The target, a nucleotidyltransferase substrate-binding protein from Aquificota, posed a problem of mixed chemistry. Across the helices and loops of the site, nonpolar side chains lay among charged and polar ones. A nanobody had to cover the former while compensating the latter for any water it displaced.

Target sequence: MEKFARSFERFKKAYRKFEEVVNNPFLPDIFKDEFLIEITTKRFEYTYEALWKTIKEFLRLRGLECNSPKSCFKEAFKEGLITTEYEEVIFDMIVLRNNLVHVYDEEMAKEIYSKIEQDKFLKAFKTIINKIEEIIQNGV

Starting nanobody: DVQLQASGGGSVQAGGSLRLSCVASQNISSIHYVGWYRQVPGSQRERVALIKNGNPYYAGSVEGRFTISRDNAKNSIYLQMNNLKPEDSAVYYCRAFGSSSYWGQGTQVTVSS

Folding the sequences together gives this model.
């Protein structure tokens, strides 16, 4: 309970910070391109990591184990925490996060940036947050 | 590398209309930030209108008079400018911001009183 609660608060905070950089349409006038790209990709990375670790802790409360993003997402689908309509978006997150690990090329970072700022990722994060909050409010 | 070609500028009387066009050299449908900026000599380039994730945003000075749109099939970005005023006179630049900022070469708009 305590470990899950801390993980979930971390995930919600990461989501809000990621939303701030994606939803503010004026940031490209304020930041140089490389700075905007770096802050956005880092906040996506942190939000993604907090998401699957929150899922891990949630599943642990139900007596289920997962030790990787892919395995945690699979169990989340089976448990109904994430509906199958988000299957493609979750797959895209996994691919993009893996690509971020190997970014040493400015062009690759730019390409990843253009994909991660899409509205569908914010919607997926928010939907999962809302589902978890619904479950908490209804007890167990 | 994306090349943007702006056109449609010209001279009009106050109250008139112009439609600016910006054609990209390659497919830009994956770019979710496009816009129009303008610059008067001696001033910084200012934002006029943009679309981000399908939502339009306008500078207060042009809201209600200008309309930004895009046609992904034609790789084009448009600015419909109505009820033009002398203070709208500037070089207008289109922008696409995806993996980099891509800028058009500019098109001159001149509005006479």
């Amino acid at each position: 309970m305590e470990k899950f609660a801390r993980s979930f608060e971390r995930f919600k905070k990461a989501y809000r910070k990621f939303e701030e950089v994606v939803n503010n349409p004026f940031l490209p006038d304020i930041f140089k391109d490389e700075f905007l790209i770096e802050i956005t990709t880092k906040r996506f990375e942190y939000t993604y990591e907090a998401l699957w670790k929150t899922i891990k802790e949630f599943l642990r409360l139900r007596g289920l184990e997962c030790n990787s993003p892919k395995s945690c997402f699979k169990e989340a689908f089976k448990e109904g925490l994430i509906t199958t309509e988000y299957e493609e978006v979750i797959f895209d997150m996994i691919v993009l996060r893996n690509n971020l690990v190997h970014v040493y090329d400015e062009e690759m970072a730019k390409e990843i940036y253009s994909k991660i700022e899409q509205d569908k990722f914010l919607k997926a994060f928010k939907t999962i947050i809302n589902k978890i909050e619904e479950i908490i409010q209804n007890g167990v | 590398d994306v090349q943007l070609q702006a056109s449609g500028g010209g001279s009009v009387q106050a109250g008139g209309s112009l439609r600016l066009s910006c054609v990209a050299s390659q497919n830009i449908s994956s770019i979710h930030y496009v816009g129009w900026y303008r610059q008067v000599p001696g001033s910084q380039r200012e934002r006029v209108a943009l679309i981000k994730n399908g939502n339009p945003y306008y500078a207060g000075s042009v809201e209600g008079r200008f309309t930004i749109s895009r046609d992904n099939a034609k790789n084009s970005i448009y600015l419909q400018m109505n009820n033009l005023k002398p203070e709208d006179s500037a070089v207008y630049y289109c922008r696409a911001f995806g993996s980099s900022s891509y800028w058009g070469q500019g098109t001159q708009v001149t509005v006479s009183s």

All structures were computed, and every effect came from comparing predicted interfaces, not from measurement. Residues are numbered sequentially along each chain, without an antibody numbering scheme. The starting design could not be placed reliably on the target.

## Mutant 1: Leu50Ile, Phe97Met

With Leu50Ile in CDR2 and Phe97Met in CDR3, the nanobody ranked worse than the start. One mutation moved a branch point, and the other replaced an aromatic ring with a flexible thioether. Neither design had a dependable placement, so contacts could not explain the difference.

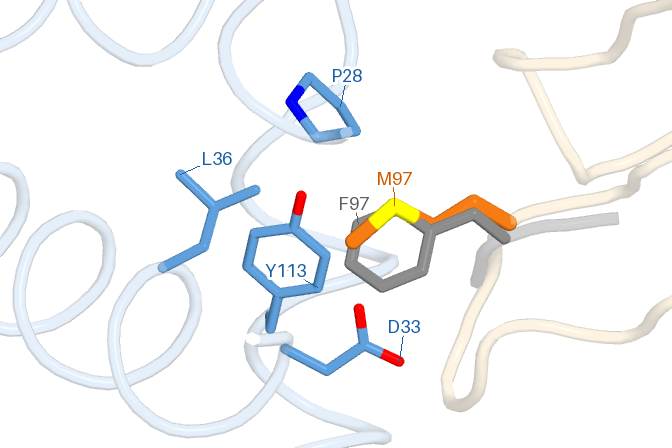
Phe97Met near target Pro28, Asp33, Leu36 and Tyr113, with the old side chain gray, the new one orange and target residues blue. Here and below, any dashes link polar atoms that lie close in one sampled model; the text counts only contacts that most of the models share.

## Mutant 2: Arg95Leu, Ser100Lys

The predicted effect of Arg95Leu and Ser100Lys on the starting design was negative. Together they moved a positive charge along CDR3, but the binding geometry remained unresolved.

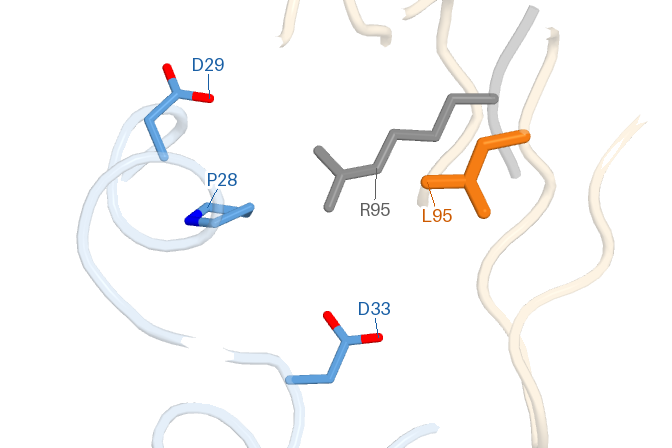
Arg95Leu with target Pro28, Asp29 and Asp33.

## Mutant 3: Leu50Ala, Lys52Ser, Tyr57His, Ser99Ala

Combining Leu50Ala, Lys52Ser and Tyr57His in CDR2 with Ser99Ala in CDR3 decreased predicted affinity relative to the start. All four side chains shrank and a charge disappeared, but no trustworthy contacts showed which change mattered.

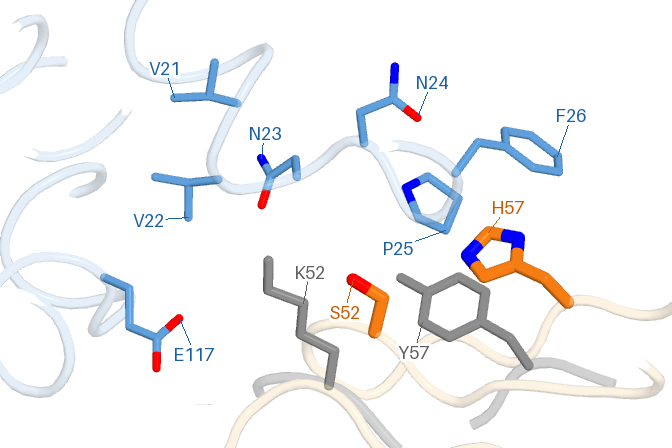
Lys52Ser and Tyr57His with target Val21 through Phe26 and Glu117.

## Mutant 4: Tyr33Met, Asn53Arg, Ser100Trp, Ser101Leu

Tyr33Met in CDR1, Asn53Arg in CDR2, and Ser100Trp and Ser101Leu in CDR3 together ranked worse. Added nonpolar bulk and a new charge produced no settled orientation, and the start remained the best design so far.

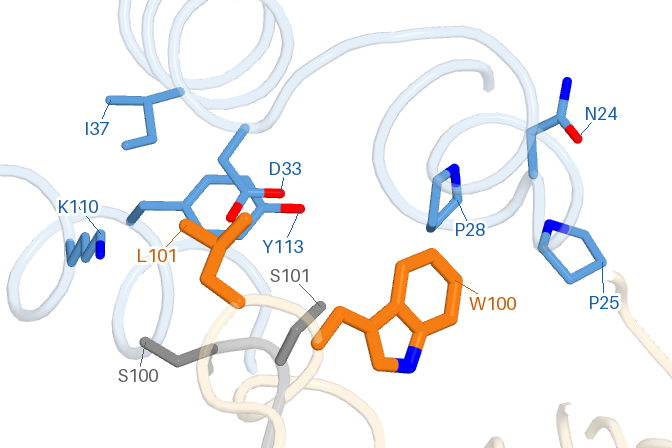
Ser100Trp and Ser101Leu with target Asp33, Ile37, Lys110 and Tyr113, the old binder superimposed on the new pose.

## Mutant 5: Phe97Tyr, Ser99Gly

With Phe97Tyr and Ser99Gly in CDR3, the modelled interface improved greatly, and both were carried forward. The nanobody now adopted a defined position. Its Tyr97 rested against target Pro28, Asp33, Leu36 and Tyr113 and hydrogen-bonded to that aspartate, while its Gly99 only grazed target Asp33, Ile37, Lys110 and Tyr113.

Tyrosine plausibly suited this patch by offering a ring to the nonpolar groups and a hydroxyl to the carboxylate. Glycine may also have helped the loop turn, and the two contributions were not separated.

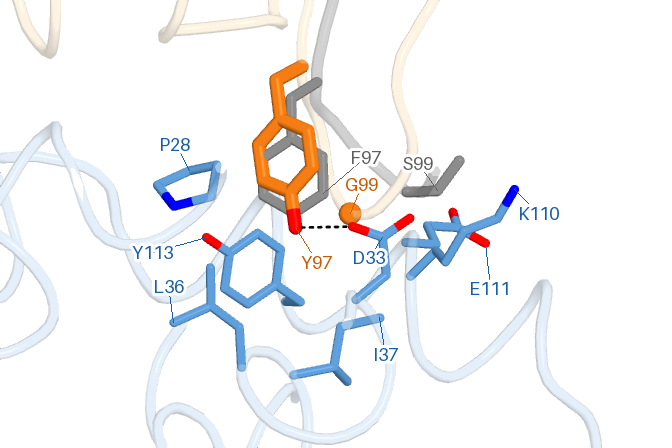
Phe97Tyr and Ser99Gly with target Pro28, Asp33, Leu36, Lys110 and Tyr113.

## Mutant 6: Tyr33Leu, Lys52Trp

Tyr33Leu in CDR1 and Lys52Trp in CDR2 sharply decreased predicted affinity against mutant 5. Binder Lys52 had formed a salt bridge with target Glu117 and a hydrogen bond to the Val22 backbone, whereas tryptophan merely lay against target Val22 and Pro25. Binder Leu33 touched target Pro25 and Pro28 but lacked the tyrosine's hydrogen bond to the Pro25 backbone. Binder Asn53 also lost its bond to the target's Glu117 backbone. Nonpolar contact apparently could not replace these polar links.

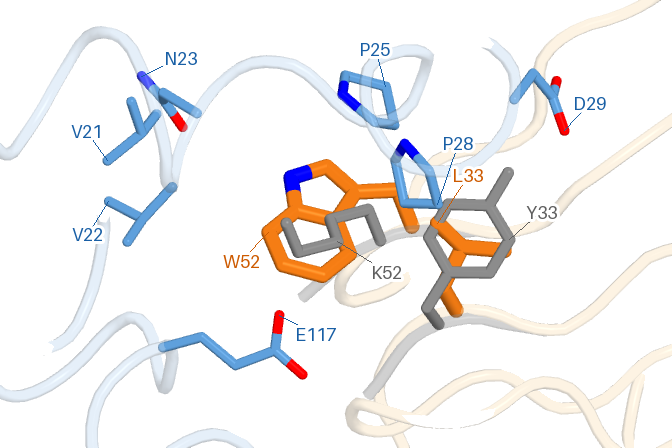
Lys52Trp and Tyr33Leu with target Val22, Pro25, Pro28 and Glu117.

## Mutant 7: Tyr33Asn, Tyr57Phe, Gly98Val, Ser100Ala

The mutant carrying Tyr33Asn, Tyr57Phe, Gly98Val and Ser100Ala ranked about level with mutant 5 and was not kept. In CDR1, Asn33 preserved the hydrogen bond to the target's Pro25 backbone. In CDR2, Phe57 leaned on target Pro25 and Phe26, where tyrosine had only brushed Phe26. In CDR3, Val98 stayed as marginal as glycine, and Ala100 loosened the contact with target Lys110. Small gains and losses may have cancelled.

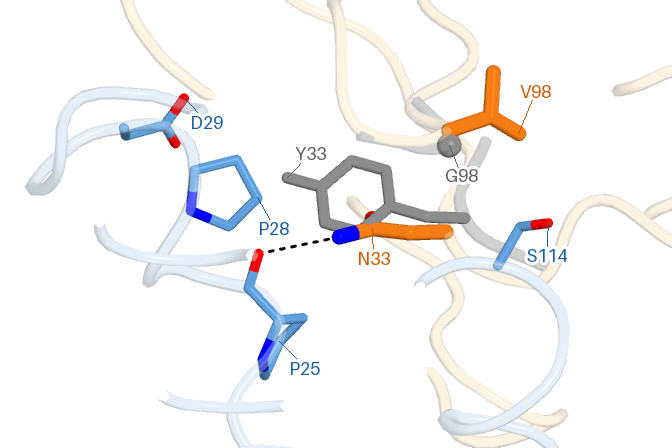
Tyr33Asn and Gly98Val with target Pro25, Pro28, Asp29 and Ser114.

## Mutant 8: His32Asn, Tyr33Val

His32Asn and Tyr33Val in CDR1 had a positive predicted effect, giving a new best design so far. Binder Asn32 retained the histidine's contact with target Gln118 and added a hydrogen bond to the target's Ser114 backbone. The backbone of binder Gly98 also gained a bond to that serine. These gains seemingly outweighed the losses at binder Val33, which gave up the bond to target Pro25 and the contact with Pro28.

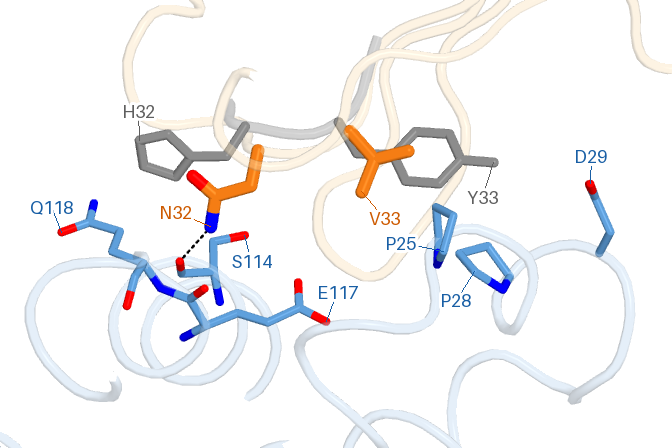
His32Asn and Tyr33Val with target Pro25, Pro28, Ser114 and Gln118.

## Mutant 9: Asn32Leu, Asn53Arg, Tyr97Phe, Gly98Arg

After Asn32Leu, Asn53Arg, Tyr97Phe and Gly98Arg, the modelled interface deteriorated greatly from mutant 8. Binder positions 32 and 98 lost their hydrogen bonds to target Ser114, and Phe97 kept the ring contacts but could not bond to target Asp33. Binder Arg53 gained a salt bridge with target Asp119 and hydrogen bonds to Asn23 and the Val22 backbone. The lost bonds may have mattered more than the new ones.

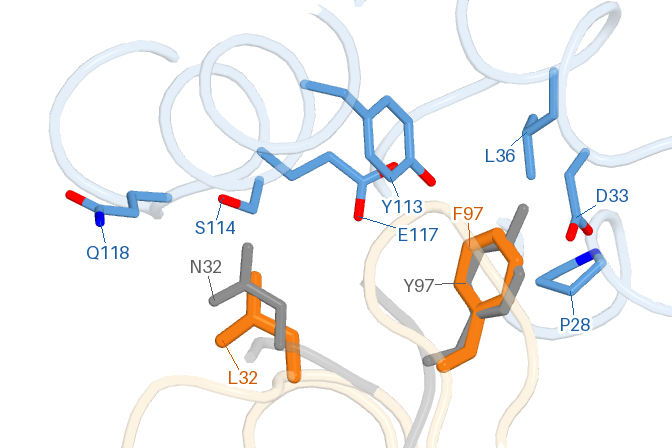
Tyr97Phe and Asn32Leu with target Asp33, Tyr113, Ser114 and Glu117.

## Mutant 10: Ile31Phe, Leu50Val, Asn53Leu, Ser101Ala

Ile31Phe, Leu50Val, Asn53Leu and Ser101Ala increased predicted affinity over mutant 8, and all were carried forward. In CDR2, Leu53 lay against target Gln118, replacing the asparagine's bond to the Glu117 backbone and its contact with Asp119. Binder Val50 kept contact with target Pro25 but not Phe26. Binder Asn32 switched its hydrogen bond from the target's Ser114 backbone to Glu117.

Position 31 in CDR1 still made no lasting contact, and position 101 in CDR3 still only skimmed target Asp33. The contacts did not clearly explain the gain.

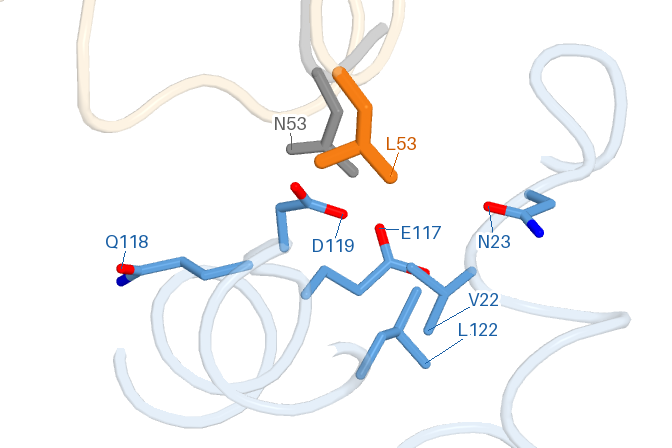
Asn53Leu with target Glu117, Gln118, Asp119 and Leu122.

## Mutant 11: Gly98Leu, Ala101Leu

With Gly98Leu and Ala101Leu in CDR3, the design ranked far worse than mutant 10 and lost its defined placement. The backbone of binder Gly98 had bonded to target Ser114, while Ala101 had scarcely reached target Asp33. Two leucines may have crowded or reshaped the loop.

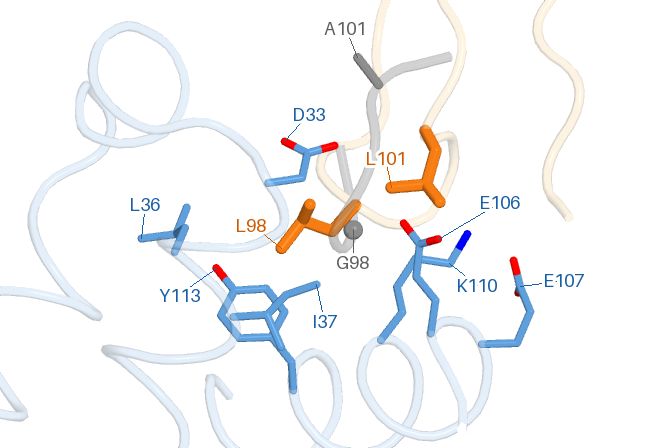
Gly98Leu and Ala101Leu with target Asp33, Ile37, Lys110 and Tyr113.

## Mutant 12: Val50Tyr, Lys52Asn

The predicted effect of Val50Tyr and Lys52Asn in CDR2 was strongly negative, leaving no reliable complex. In mutant 10, binder Lys52 had bonded to the backbones of target Val21 and Val22 and paired with Glu117. Short, neutral asparagine probably could not do both, and tyrosine may have been too large where valine had met target Pro25.

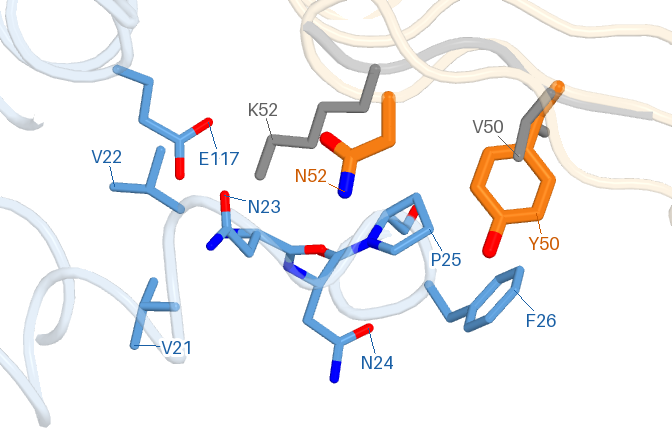
Lys52Asn and Val50Tyr overlaid on the earlier pose, with target Val21, Val22, Pro25 and Glu117.

## Mutant 13: Lys52Tyr, Tyr57Gln

Lys52Tyr and Tyr57Gln steeply decreased predicted affinity relative to mutant 10, and the orientation became uncertain. CDR2 lost both the ammonium group that had paired with target Glu117 and the ring that had covered target Pro25 and Phe26. Either loss could have contributed.

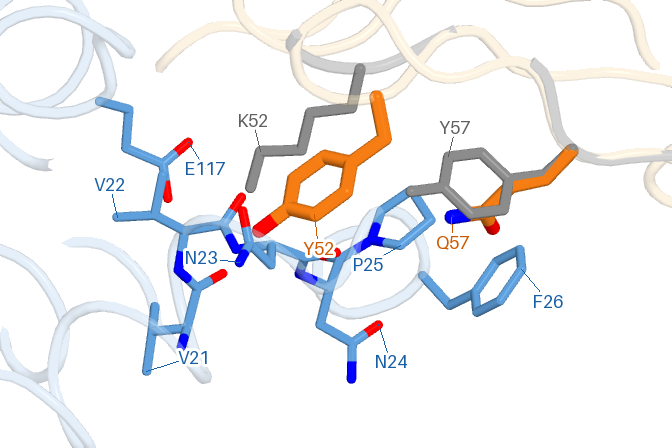
Lys52Tyr and Tyr57Gln overlaid on the earlier pose, with target Pro25, Phe26 and Glu117.

## Mutant 14: Ser30Lys, Lys52Glu

With Ser30Lys in CDR1 and Lys52Glu in CDR2, the modelled interface deteriorated severely from the best design so far, and no clear arrangement remained. Glutamate at binder position 52 would be expected to repel target Glu117 and could not donate hydrogen bonds to backbone carbonyls. Binder Ser30 had bonded to target Ser114 through its own backbone, so the cost of changing its side chain was less evident.

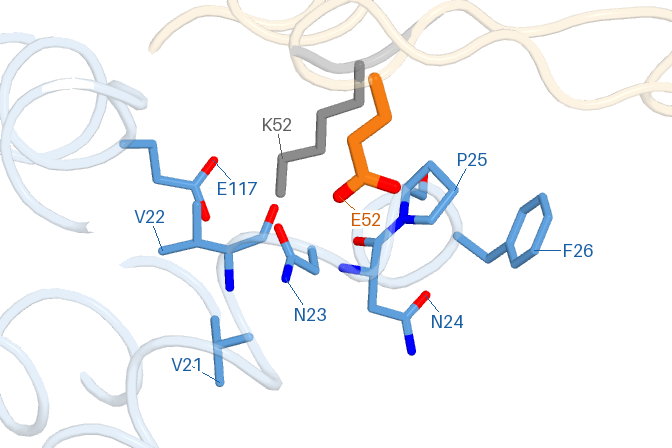
Lys52Glu overlaid on the earlier pose, with target Val21, Val22 and Glu117.

## Mutant 15: Lys52Arg, Tyr97Phe

The conservative pair Lys52Arg and Tyr97Phe ranked far worse than mutant 10 and could not be positioned with confidence. Charge and ring survived, but the hydroxyl that had bonded to target Asp33 did not. Arginine's broad, flat group may also have fitted poorly between target Val21, Val22 and Glu117, although it was not tested alone.

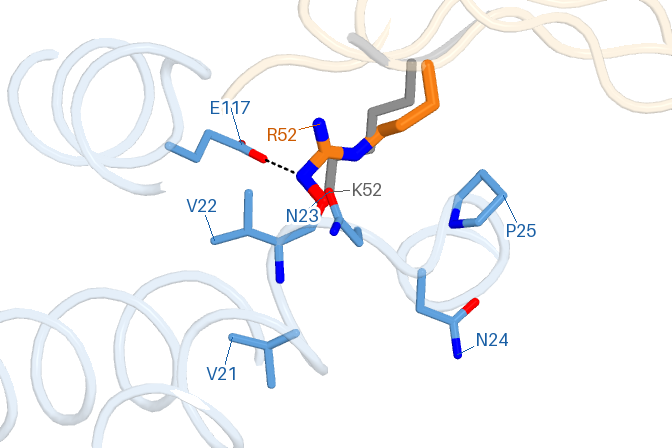
Lys52Arg with target Val21 through Pro25 and Glu117.

## Mutant 16: Lys52Glu, Tyr97Phe

Pairing Lys52Glu with Tyr97Phe had a large negative predicted effect on mutant 10, again without a credible placement. The binder lost the groups that had engaged two target carboxylates, Glu117 and Asp33, which probably loosened CDR2 and CDR3 together.

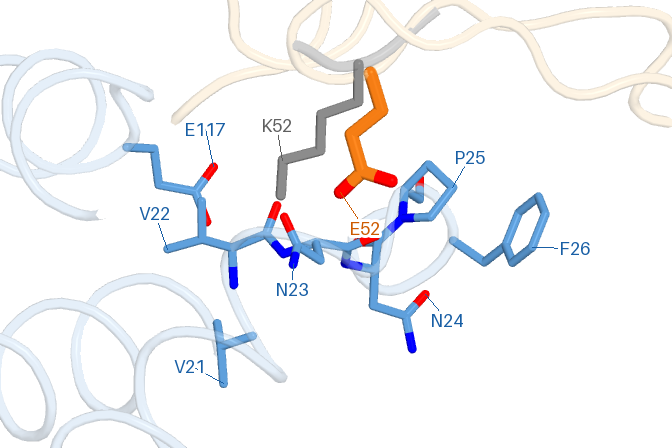
Lys52Glu overlaid on the earlier pose, with target Val21 through Phe26 and Glu117.

## Mutant 17: Asn32Met, Leu53Tyr, Tyr97Met, Ser100Gly

Asn32Met, Leu53Tyr, Tyr97Met and Ser100Gly greatly decreased predicted affinity against mutant 10. Binder Asn32, Tyr97 and Ser100 had hydrogen-bonded to target Glu117, Asp33 and Lys110, respectively, and Leu53 had touched target Gln118. Removing three polar side chains was a plausible cause, but the new geometry was too uncertain to confirm it.

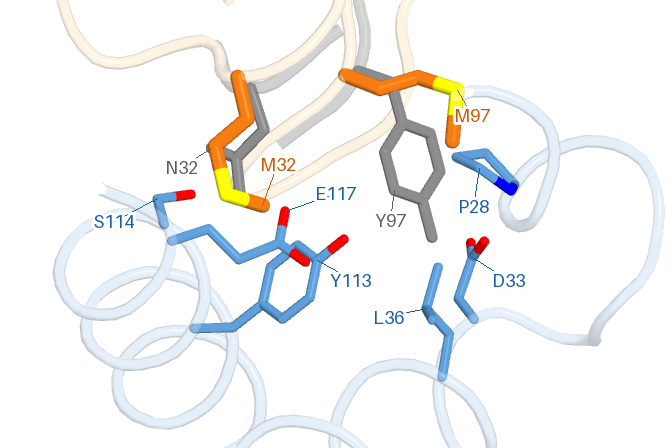
Tyr97Met and Asn32Met overlaid on the earlier pose, with target Asp33, Tyr113, Ser114 and Glu117.

## What the predictions favored

Mutant 10 was the best overall, ranking far better than the start with a confidently predicted interface. It carried Ile31Phe, His32Asn, Tyr33Val, Leu50Val, Asn53Leu, Phe97Tyr, Ser99Gly and Ser101Ala.

Final nanobody: DVQLQASGGGSVQAGGSLRLSCVASQNISSFNVVGWYRQVPGSQRERVAVIKLGNPYYAGSVEGRFTISRDNAKNSIYLQMNNLKPEDSAVYYCRAYGGSAYWGQGTQVTVSS

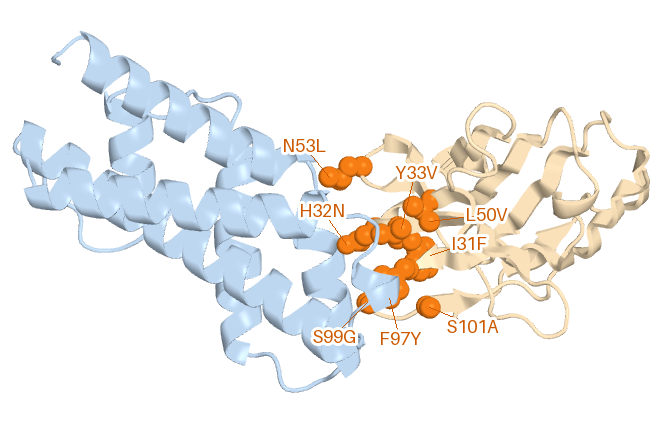
The final complex, with the target pale blue, the binder pale orange and side chains that differ from the start as orange spheres.

The predictions favored a binder that gave the target's carboxylates polar partners while covering the nonpolar surface beside them. Tyrosine at position 97 did both, bonding to target Asp33 amid Pro28, Leu36 and Tyr113. Lysine at 52 likewise lay against target Pro25 while linking Glu117 to the Val21 and Val22 backbones. Framework Tyr37 and Arg47, never varied, joined binder Arg95 around target Asp29.

Around this core, the favored design used small residues for hydrogen bonds: Asn32 to target Glu117, Ser100 to target Lys110, and the Ser30 and Gly98 backbones to target Ser114. Aliphatic Val50 and aromatic Tyr57 covered the target's Pro25–Phe26 loop, and binder Leu53 met target Gln118. Binder position 33 did not need a ring.

The predictions argued against replacing Lys52 or Tyr97, even with close relatives, and against leucine or arginine at binder position 98, although valine there was tolerated in one combination. Because every mutation came with others, these preferences remained inferences from groups of changes.